The target is ferrous iron transport protein A from Coriobacteriales: MEAVREKRGVRRGGPSVPAMPLSMAKVGEIVTVQAVKGGERVVRHLATLGFVEGAAVRVVGQAVSGTVAQVMGTRLALDKATARRVLCAPGA

The starting binder was an antibody Fv: VH: EVQLVESGGGLVQPGGSLRLSCAASEFTFDDYGMSWVRQAPGKGLEWVSVIYRSGFTYYADSVKGRFTISRDSSKNTLYLQMNSLRAEDTAVYYCARQEGPPRLAYWGQGTLVTVSS VL: DIQMTQPPSPLFASVGDRVTITCRASQSVLGFLAWYQQKPGKAPKLLIYKASSLQSGVPSRFSGSGSETEFTLTISSLQPDDFATYYCQQLSSRSMTFGQGTKVEIK

Computed backbone of the complex, before any changes:
């Protein structure tokens, strides 16, 4: 079943935490998702794949074409633009 | 000091409905994810549902389609709407605040739901 | 959902014993694992998060280790206050499943 987003306006800001795009994480690094940037369709899609705040992500590979990430026991290939939208806490 | 207080538990017949509330104090409710966790009498902990800061929600398979987690930021209150209740839903229901790094550090005292004929 | 497995209860021990409780995940949780202590009639109390990080206010006799699918909670020298039930929980993504619990009882 797809993720269901509660109908609300812009989310209030929480505690500030340094974040970097998933595309900038090192191969082998485990990072924590802080947020996903983009329009509602992109955010909903990535949430369905497991990219939600607090999620553990391992970077399996980095290439010019994109990032291979492990989330929820599944390896997923994300193109470069999509990987940039996943904001992560540096180092785990 | 952070406090979470559940309410709304009680006795309900199978097939009935009940809404649980979790009132929060000492923090801005929208800044944290929140979870419901239940414990049947004499049994272990069972995660039920989560609502993230983003508003996305997820449910355990055992309650999917019957339970709805929500929040009202103006009242600083978390809800669990429970429909089509079954005997196996009998449990103490806890609300808990998500932390970063992920963990459930703050728990309420729990509220008992009994589903019986 | 990711299944979390703990050894059967009870585990009998005496004050002063080194107690080790294991937890196995059905798939990798990438070290996003927490341990809780629960006493009858009380809400769970967080001990360990991220497999090995000690929660503030928790005695240093508690420690955690493990990665991927195999995790361990260790109590280096069991105290009278430590007779309780211990649960592991994975928090690696949208589901946040618990193990079935391991009760530590006095021998």
């Amino acid at each position: 079943m797809e993720a269901v987003r509660e109908k609300r306006g812009v989310r209030r800001g929480g505690p500030s935490v340094p974040a970097m795009p998933l595309s900038m994480a090192k191969v082998g690094e485990i990072v924590t998702v802080q947020a996903v940037k983009g329009g509602e369709r992109v955010v909903r899609h990535l949430a369905t794949l497991g990219f939600v705040e607090g999620a553990a992500v391992r970077v399996v590979g980095q290439a010019v074409s994109g990032t291979v990430a492990q989330v929820m026991g599944t390896r997923l290939a994300l193109d470069k633009a999509t990987a940039r939208r996943v904001l992560c806490a540096p180092g785990a | 000091e952070v406090q979470l207080v559940e309410s709304g538990g009680g006795l309900v017949q199978p097939g009935g409905s009940l809404r649980l509330s979790c009132a929060a104090s000492e923090f801005t409710f929208d800044d944290y994810g929140m979870s419901w966790v239940r414990q049947a009498p004499g049994k272990g902990l069972e995660w039920v549902s989560v609502i993230y800061r983003s508003g996305f929600t997820y449910y355990a398979d055992s309650v999917k389609g019957r339970f709805t987690i929500s929040r009202d930021s103006s009242k600083n209150t978390l809800y669990l709407q429970m429909n089509s209740l079954r005997a196996e839903d009998t449990a103490v229901y806890y609300c808990a605040r998500q932390e970063g790094p992920p963990r459930l550090a703050y728990w309420g005292q729990g509220t008992l739901v009994t589903v019986s004929s | 959902d990711i299944q979390m497995t703990q050894p059967p209860s009870p585990l009998f021990a005496s004050v002063g014993d080194r107690v080790t409780i294991t937890c196995r995940a059905s798939q990798s949780v990438l070290g996003f694992l927490a341990w809780y202590q629960q006493k009858p009639g009380k809400a769970p109390k967080l001990l360990i998060y991220k497999a090995s990080s000690l929660q503030s206010g928790v005695p240093s006799r508690f420690s955690g280790s493990g990665s991927e699918t195999e995790f361990t909670l260790t109590i280096s020298s069991l105290q009278p206050d430590d007779f309780a039930t211990y649960y592991c929980q994975q928090l690696s993504s949208r589901s946040m499943t618990f193990g079935q619990g391991t009760k530590v009882e006095i021998k």

Let's look at the site, numbering each chain sequentially. On the target, a helix carrying Val43, Arg44 and Ala47 leads into a loop with Val52 and Glu53, and these faced VH CDR2. Target strand residues Ile30, Thr32 and Ala56 to Arg58 faced VL CDR1, while target Met72 met VL CDR3. All the structures and outcomes you'll see were predicted by a model, so they are plausible but untested.

## Round 1: VH Y52F and VH G100L

VH Tyr52 rested against target Val52 and Glu53, while VH Gly100 had no lasting contact. With both substitutions, predicted affinity rose, and this design became the template. VH Phe52 kept the same partners, and VH Leu100 brushed the target around Thr32 to Gln34, Glu53 and Gly54. The hydroxyl was apparently dispensable, and leucine may have filled some spare room, though we can't divide the credit.

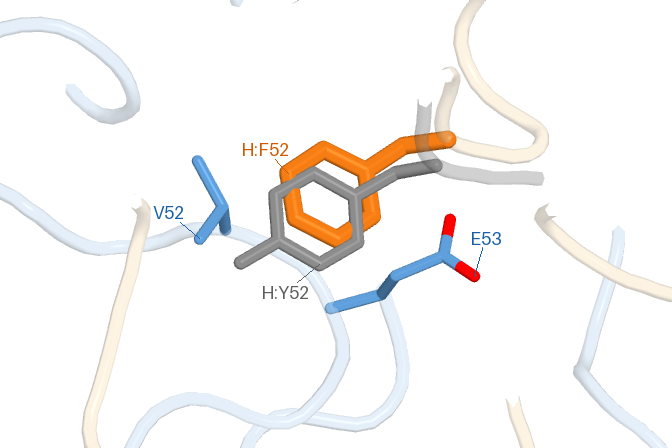
VH Y52F beside target Val52 and Glu53, with the old side chain gray, the new one orange and target residues blue. Only one of the repeated predictions is pictured each time, with dashes for its possible hydrogen bonds; the text follows the consensus of the predictions, so the two can differ.

## Round 2: VH F52N and VH R53N

VH Phe52 lay on target Val52 and Glu53. Its neighbor VH Arg53 held Glu53 through packing, a salt bridge and a backbone hydrogen bond, and also bonded to the target Gln34 backbone. Predicted binding was far weaker. The model could not place the antibody reliably, perhaps because short, neutral asparagines supplied neither the ring's surface nor the positive charge.

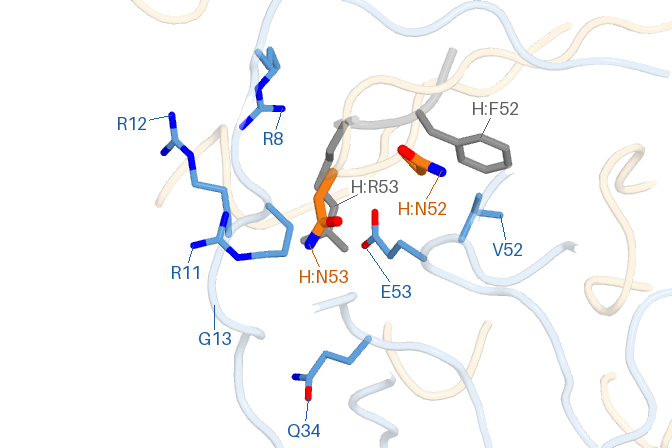
VH F52N and VH R53N with target Gln34, Val52 and Glu53.

## Round 3: VH D30L and VH Y58R

VH Asp30 grazed target Arg11, and VH Tyr58 leaned on target Val52. The predicted effect was negative. VH Leu30 found no steady partner, and VH Arg58 only skimmed target Ala47 and Met72. The antibody shifted, taking VH Phe56 off target Val43 and Arg44. A ring probably suits the nonpolar valine better than a charged side chain does.

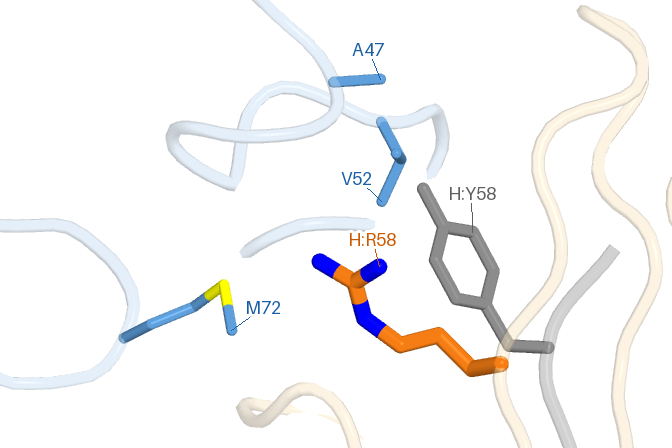
VH Y58R near target Ala47, Val52 and Met72.

## Round 4: VH R53L and VH F56N

VH Arg53 paired with target Glu53, while VH Phe56 covered the target helix at Val43, Arg44 and Ala47. Computed binding went down sharply, and no dependable arrangement emerged. Leucine cannot form a salt bridge and asparagine offers little hydrophobic surface, so either loss could have been responsible.

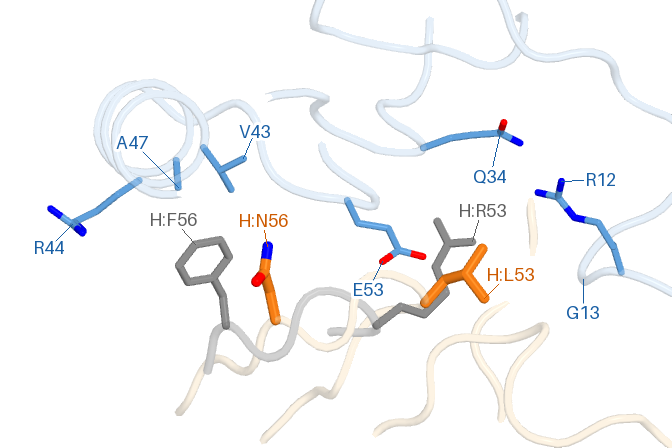
VH R53L and VH F56N with target Val43, Arg44, Ala47 and Glu53.

## Round 5: VH G33H and VL S93V

VH Gly33 just reached target Glu53. VL Ser93 hydrogen-bonded to the target Gly50 backbone and sat against Met72. This variant was predicted to bind much worse, and its position on the target was uncertain. Histidine may have crowded the space left by glycine, and valine has no side-chain group for hydrogen bonding.

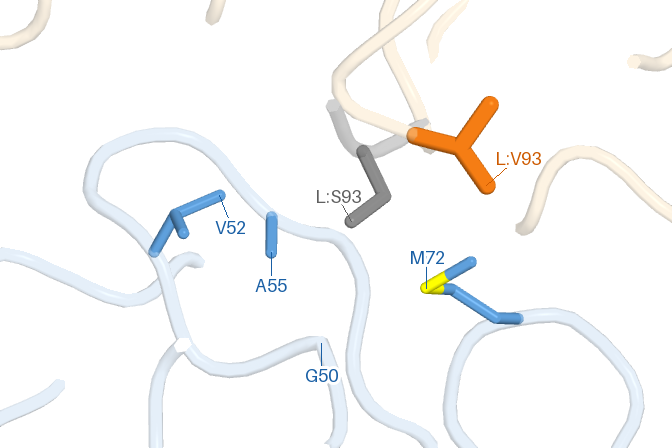
VL S93V, laid onto the template's pose, near target Gly50, Val52, Ala55 and Met72.

## Round 6: VH F52A and VL S92G

Here VH Phe52 covered target Val52 and Glu53, and VL Ser92 made a backbone-to-backbone hydrogen bond with target Ala56. Predicted affinity fell steeply, with no trustworthy pose. Alanine presumably left a gap where the ring had been. Glycine can still make the backbone bond, but its flexibility may have loosened the loop.

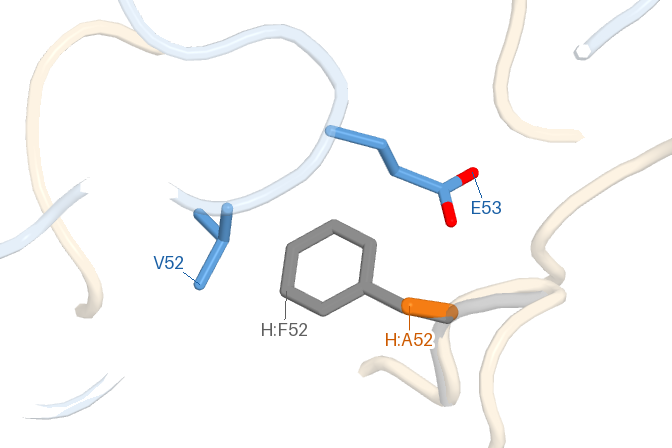
VH F52A, overlaid on the template's pose, beside target Val52 and Glu53.

## Round 7: VH P102S and VL F32K

VH Pro102 sat on target Thr32 and Gly54, and VL Phe32 on Thr32 and Ala56. The predicted effect was strongly negative, and the model did not settle on a binding mode. Serine may have relaxed a loop shaped by proline, or lysine may have brought an unpaired charge onto this uncharged patch.

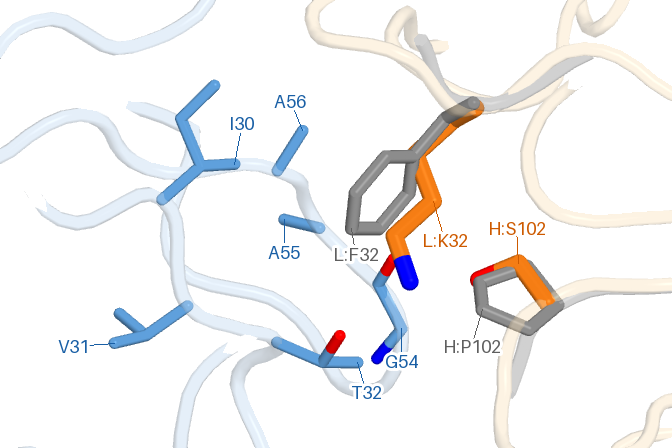
VH P102S and VL F32K, laid onto the template's pose, with target Thr32, Gly54 and Ala56.

## Round 8: VH D31F and VL S92L

VH Asp31 lightly met the target loop from Arg11 to Gly14, while VL Ser92 bonded to the target Ala56 backbone. Computed binding dropped a long way, leaving no credible placement. Phenylalanine removed a negative charge near target arginines, and leucine might have been too bulky where the two backbones approach.

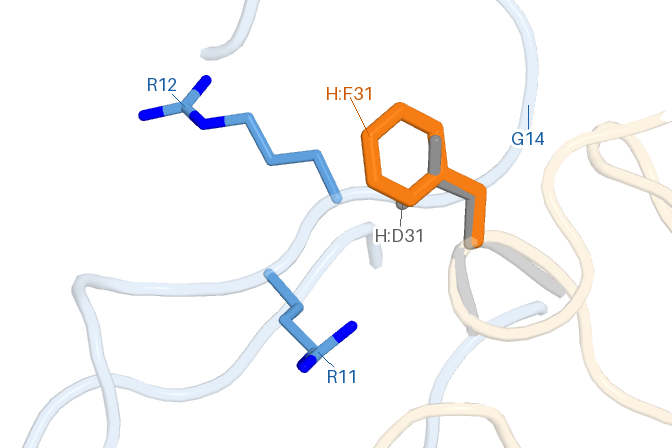
VH D31F, overlaid on the template's pose, near target Arg11, Arg12 and Gly14.

## Round 9: VL L30N and VL F32Y

VL Leu30 nestled against target Ile30, Ala56, Val57 and Arg58, with VL Phe32 alongside on Thr32 and Ala56. The pair was predicted to bind far worse, and the docking was unresolved. Both substitutions added polar groups over a largely nonpolar surface, where shedding water may have been costly.

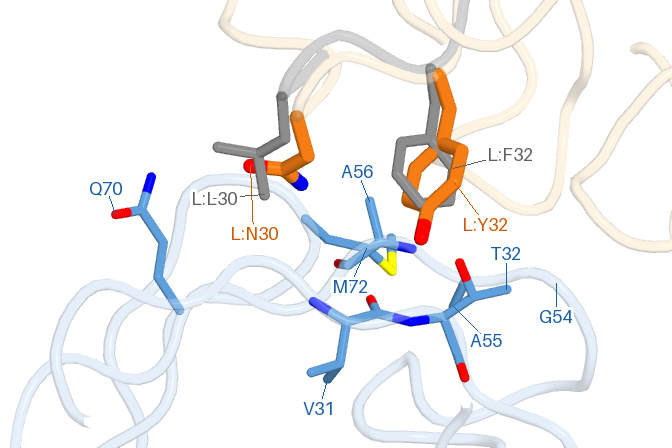
VL L30N and VL F32Y, laid onto the template's pose, with target Thr32, Ala56 and Gln70.

## Round 10: VH D31Q and VH Y32E

VH Asp31 skirted target Arg11 to Gly14, and VH Tyr32 grazed target Pro15. Predicted binding was weaker. VH Gln31 kept only a faint touch on Arg11, and VH Glu32 engaged nothing consistently. As the pose moved, VH Arg53 lost its bond to target Gln34 and VH Phe56 slid toward target Thr48 and Val52. These peripheral residues may help position their neighbors.

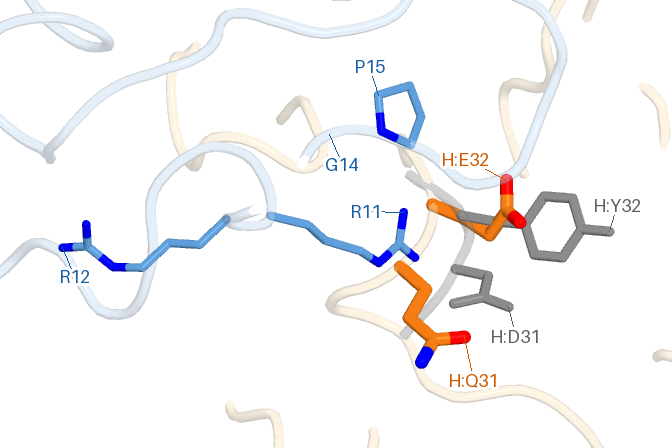
VH D31Q and VH Y32E near target Arg11, Arg12, Gly14 and Pro15.

## Round 11: VL S93N and VL M96Q

VL Ser93 contacted the target Gly50 backbone and Met72, whereas VL Met96 had no regular partner. Computed binding went up, and both substitutions entered the template. Yet VL Asn93 only brushed Met72, and VL Gln96 stayed out of steady contact. The contacts don't explain this gain.

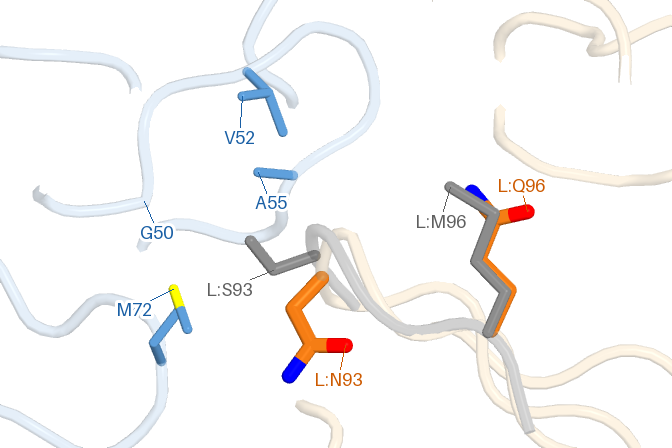
VL S93N and VL M96Q with target Gly50, Val52, Ala55 and Met72.

## Round 12: VH F56A and VL L91F

VH Phe56 lay across target Val43, Arg44 and Ala47, and VL Leu91 was just within reach of target Gly54. Predicted affinity fell substantially. VH Ala56 merely skimmed target Ala47 and Val52, while VL Phe91 still only grazed Gly54. The antibody moved, separating VH Pro102 from target Thr32 and VL Leu30 from target Arg58. Uncovering the helix seems the likelier cause.

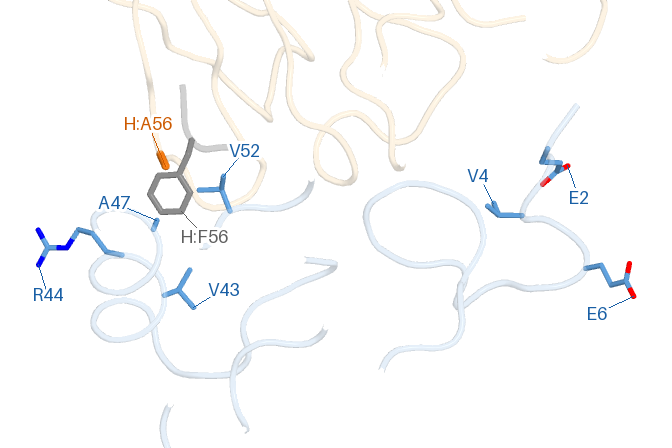
VH F56A with target Val43, Arg44, Ala47 and Val52.

## Round 13: VL F32A and VL L91K

VL Phe32 now pressed on target Ile30, Thr32 and Ala56, and VL Leu91 grazed target Gly54. Predicted binding was stronger, making this the new template. VL Ala32 retained only a light touch on Ala56, and VL Lys91 remained marginally against Gly54. So the ring was dispensable, at least in this pairing. Removing it may have eased crowding, but the contacts offer no clear reason.

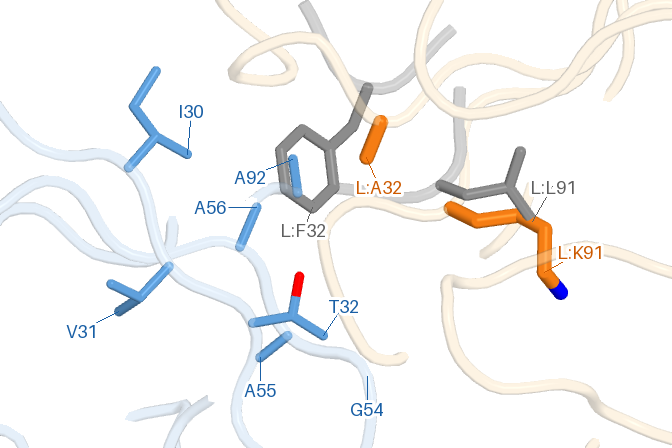
VL F32A and VL L91K near target Ile30, Thr32, Gly54 and Ala56.

## Round 14: VH L100P and VH P102V

VH Leu100 brushed target Thr32 to Gln34 and Gly54, and VH Pro102 rested on Thr32 and Gly54. The predicted effect was large and negative. VH Pro100 reached only Gln34, faintly, and VH Val102 kept Gly54 alone. VL Asn93 and VL Arg94 lost the template's hydrogen bonds to the target Gly50 and Ala47 backbones, despite new VH contacts near the target's N terminus. Relocating the proline probably reshaped VH CDR3.

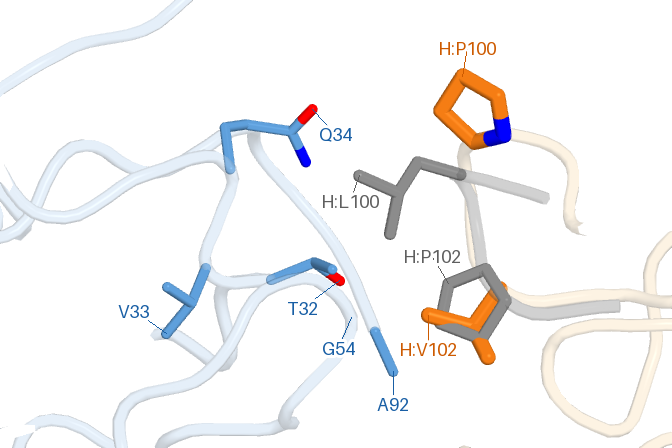
VH L100P and VH P102V with target Thr32, Val33, Gln34 and Gly54.

## Round 15: VH F56R and VL N93P

VH Phe56 covered the target helix, while VL Asn93 bonded to the target Gly50 backbone and lay against Met72. Computed binding went down markedly. In a shifted pose, VH Arg56 lay on target Val52, and VL Pro93 on Val52, Gly54 and Ala55. VH Phe52 lost its packing on Val52, and VH Arg53 its bond to target Gln34. Arginine may be unwelcome near target Arg44, and proline cannot donate a hydrogen bond.

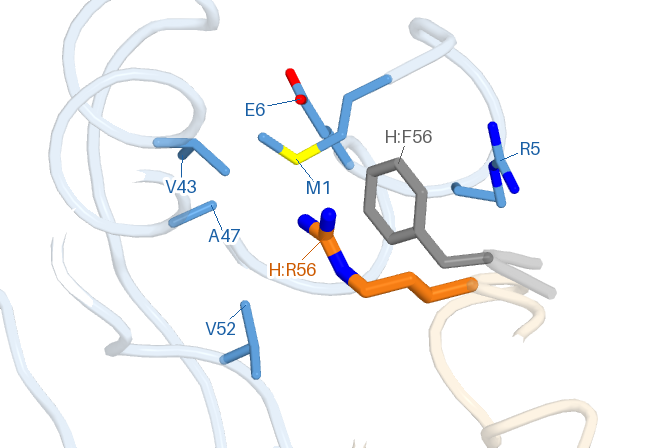
VH F56R, with the old binder laid onto the new pose, near target Val43, Ala47 and Val52.

## Round 16: VH D30Y and VL R94Y

VH Asp30 had no stable contact, while VL Arg94 hydrogen-bonded to the target Ala47 backbone and leaned on Met72. This design was predicted to bind worse. VH Tyr30 picked up target Gly9. VL Tyr94 kept Met72 but not the hydrogen bond, and VL Asn93 lost its bond too. Arginine likely suits the exposed carbonyls at the helix end, and new contacts with the target's N terminus did not compensate.

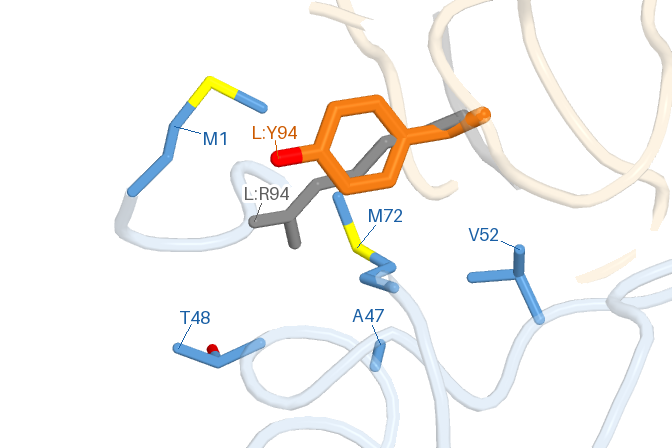
VL R94Y with target Ala47, Thr48, Val52 and Met72.

## Round 17: VH G33F and VH S54L

VH Gly33 and VH Ser54 each made only glancing contact with target Glu53. Predicted affinity fell heavily. Even so, VH Phe33 packed against target Glu53 and Gly54, and VH Leu54 added packing and a backbone hydrogen bond to Glu53. Meanwhile, VL Asn93 lost its bond to target Gly50. Surrounding a carboxylate with bulky hydrophobic groups may have cost more than the contacts returned.

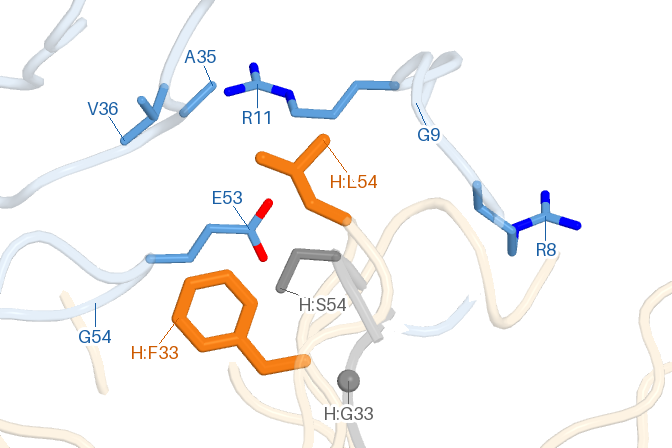
VH G33F and VH S54L around target Glu53 and Gly54.

## Round 18: VH Y32Q and VL L30Y

VH Tyr32 grazed target Gly14, and VL Leu30 fitted against target Ile30, Ala56, Val57 and Arg58. Predicted binding weakened. VH Gln32 had no lasting partner, and VL Tyr30 kept only Ile30 and Ala56. The pose changed, breaking the salt bridge between VH Arg53 and target Glu53. Leucine's compact, nonpolar shape probably matched this patch better.

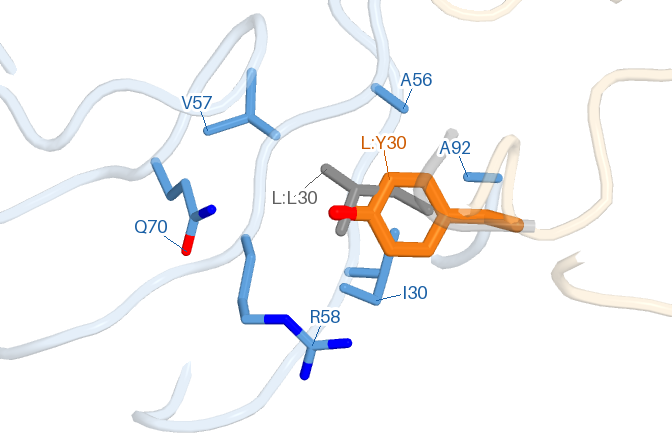
VL L30Y with target Ile30, Ala56, Val57 and Arg58.

## What the target wants

The best design came from round 13: VH: EVQLVESGGGLVQPGGSLRLSCAASEFTFDDYGMSWVRQAPGKGLEWVSVIFRSGFTYYADSVKGRFTISRDSSKNTLYLQMNSLRAEDTAVYYCARQELPPRLAYWGQGTLVTVSS VL: DIQMTQPPSPLFASVGDRVTITCRASQSVLGALAWYQQKPGKAPKLLIYKASSLQSGVPSRFSGSGSETEFTLTISSLQPDDFATYYCQQKSNRSQTFGQGTKVEIK

It carried VH Y52F and G100L, together with VL F32A, L91K, S93N and M96Q. It was predicted to bind far better than the starting antibody, with a confidently modelled interface.

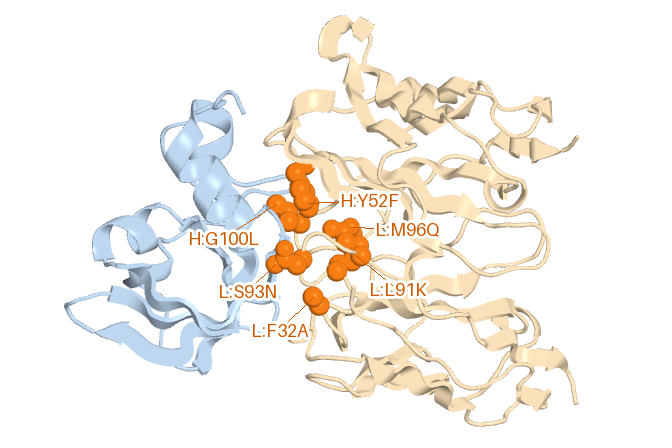
The final complex, with the target pale blue, the binder pale orange and side chains that differ from the start as orange spheres.

Every round changed two residues, so the lessons for single positions are inferences. On VH, the predictions favor aromatic rings at positions 52 and 58 over target Val52, and at 56 over the target helix. They favor VH Arg53 for its reach and charge toward target Glu53 and the Gln34 backbone, and VH Pro102 against target Thr32 and Gly54.

On VL, they favor a compact hydrophobe at position 30 beside target Ile30 and Ala56, with alanine at 32 when paired with lysine at 91. VL Ser92 and the hydrogen-bonding side chains of VL Asn93 and Arg94 suited the target backbone at Ala56, Gly50 and Ala47, respectively. VL Glu68, which was never varied, paired with target Arg58.

The predictions argue against stripping the VH CDR2 rings, neutralizing VH Arg53, relocating the VH CDR3 proline, or putting bulk at VH position 33. Added contacts alone were a poor guide, and the favored designs kept the hydrophobic packing and the backbone hydrogen bonds together.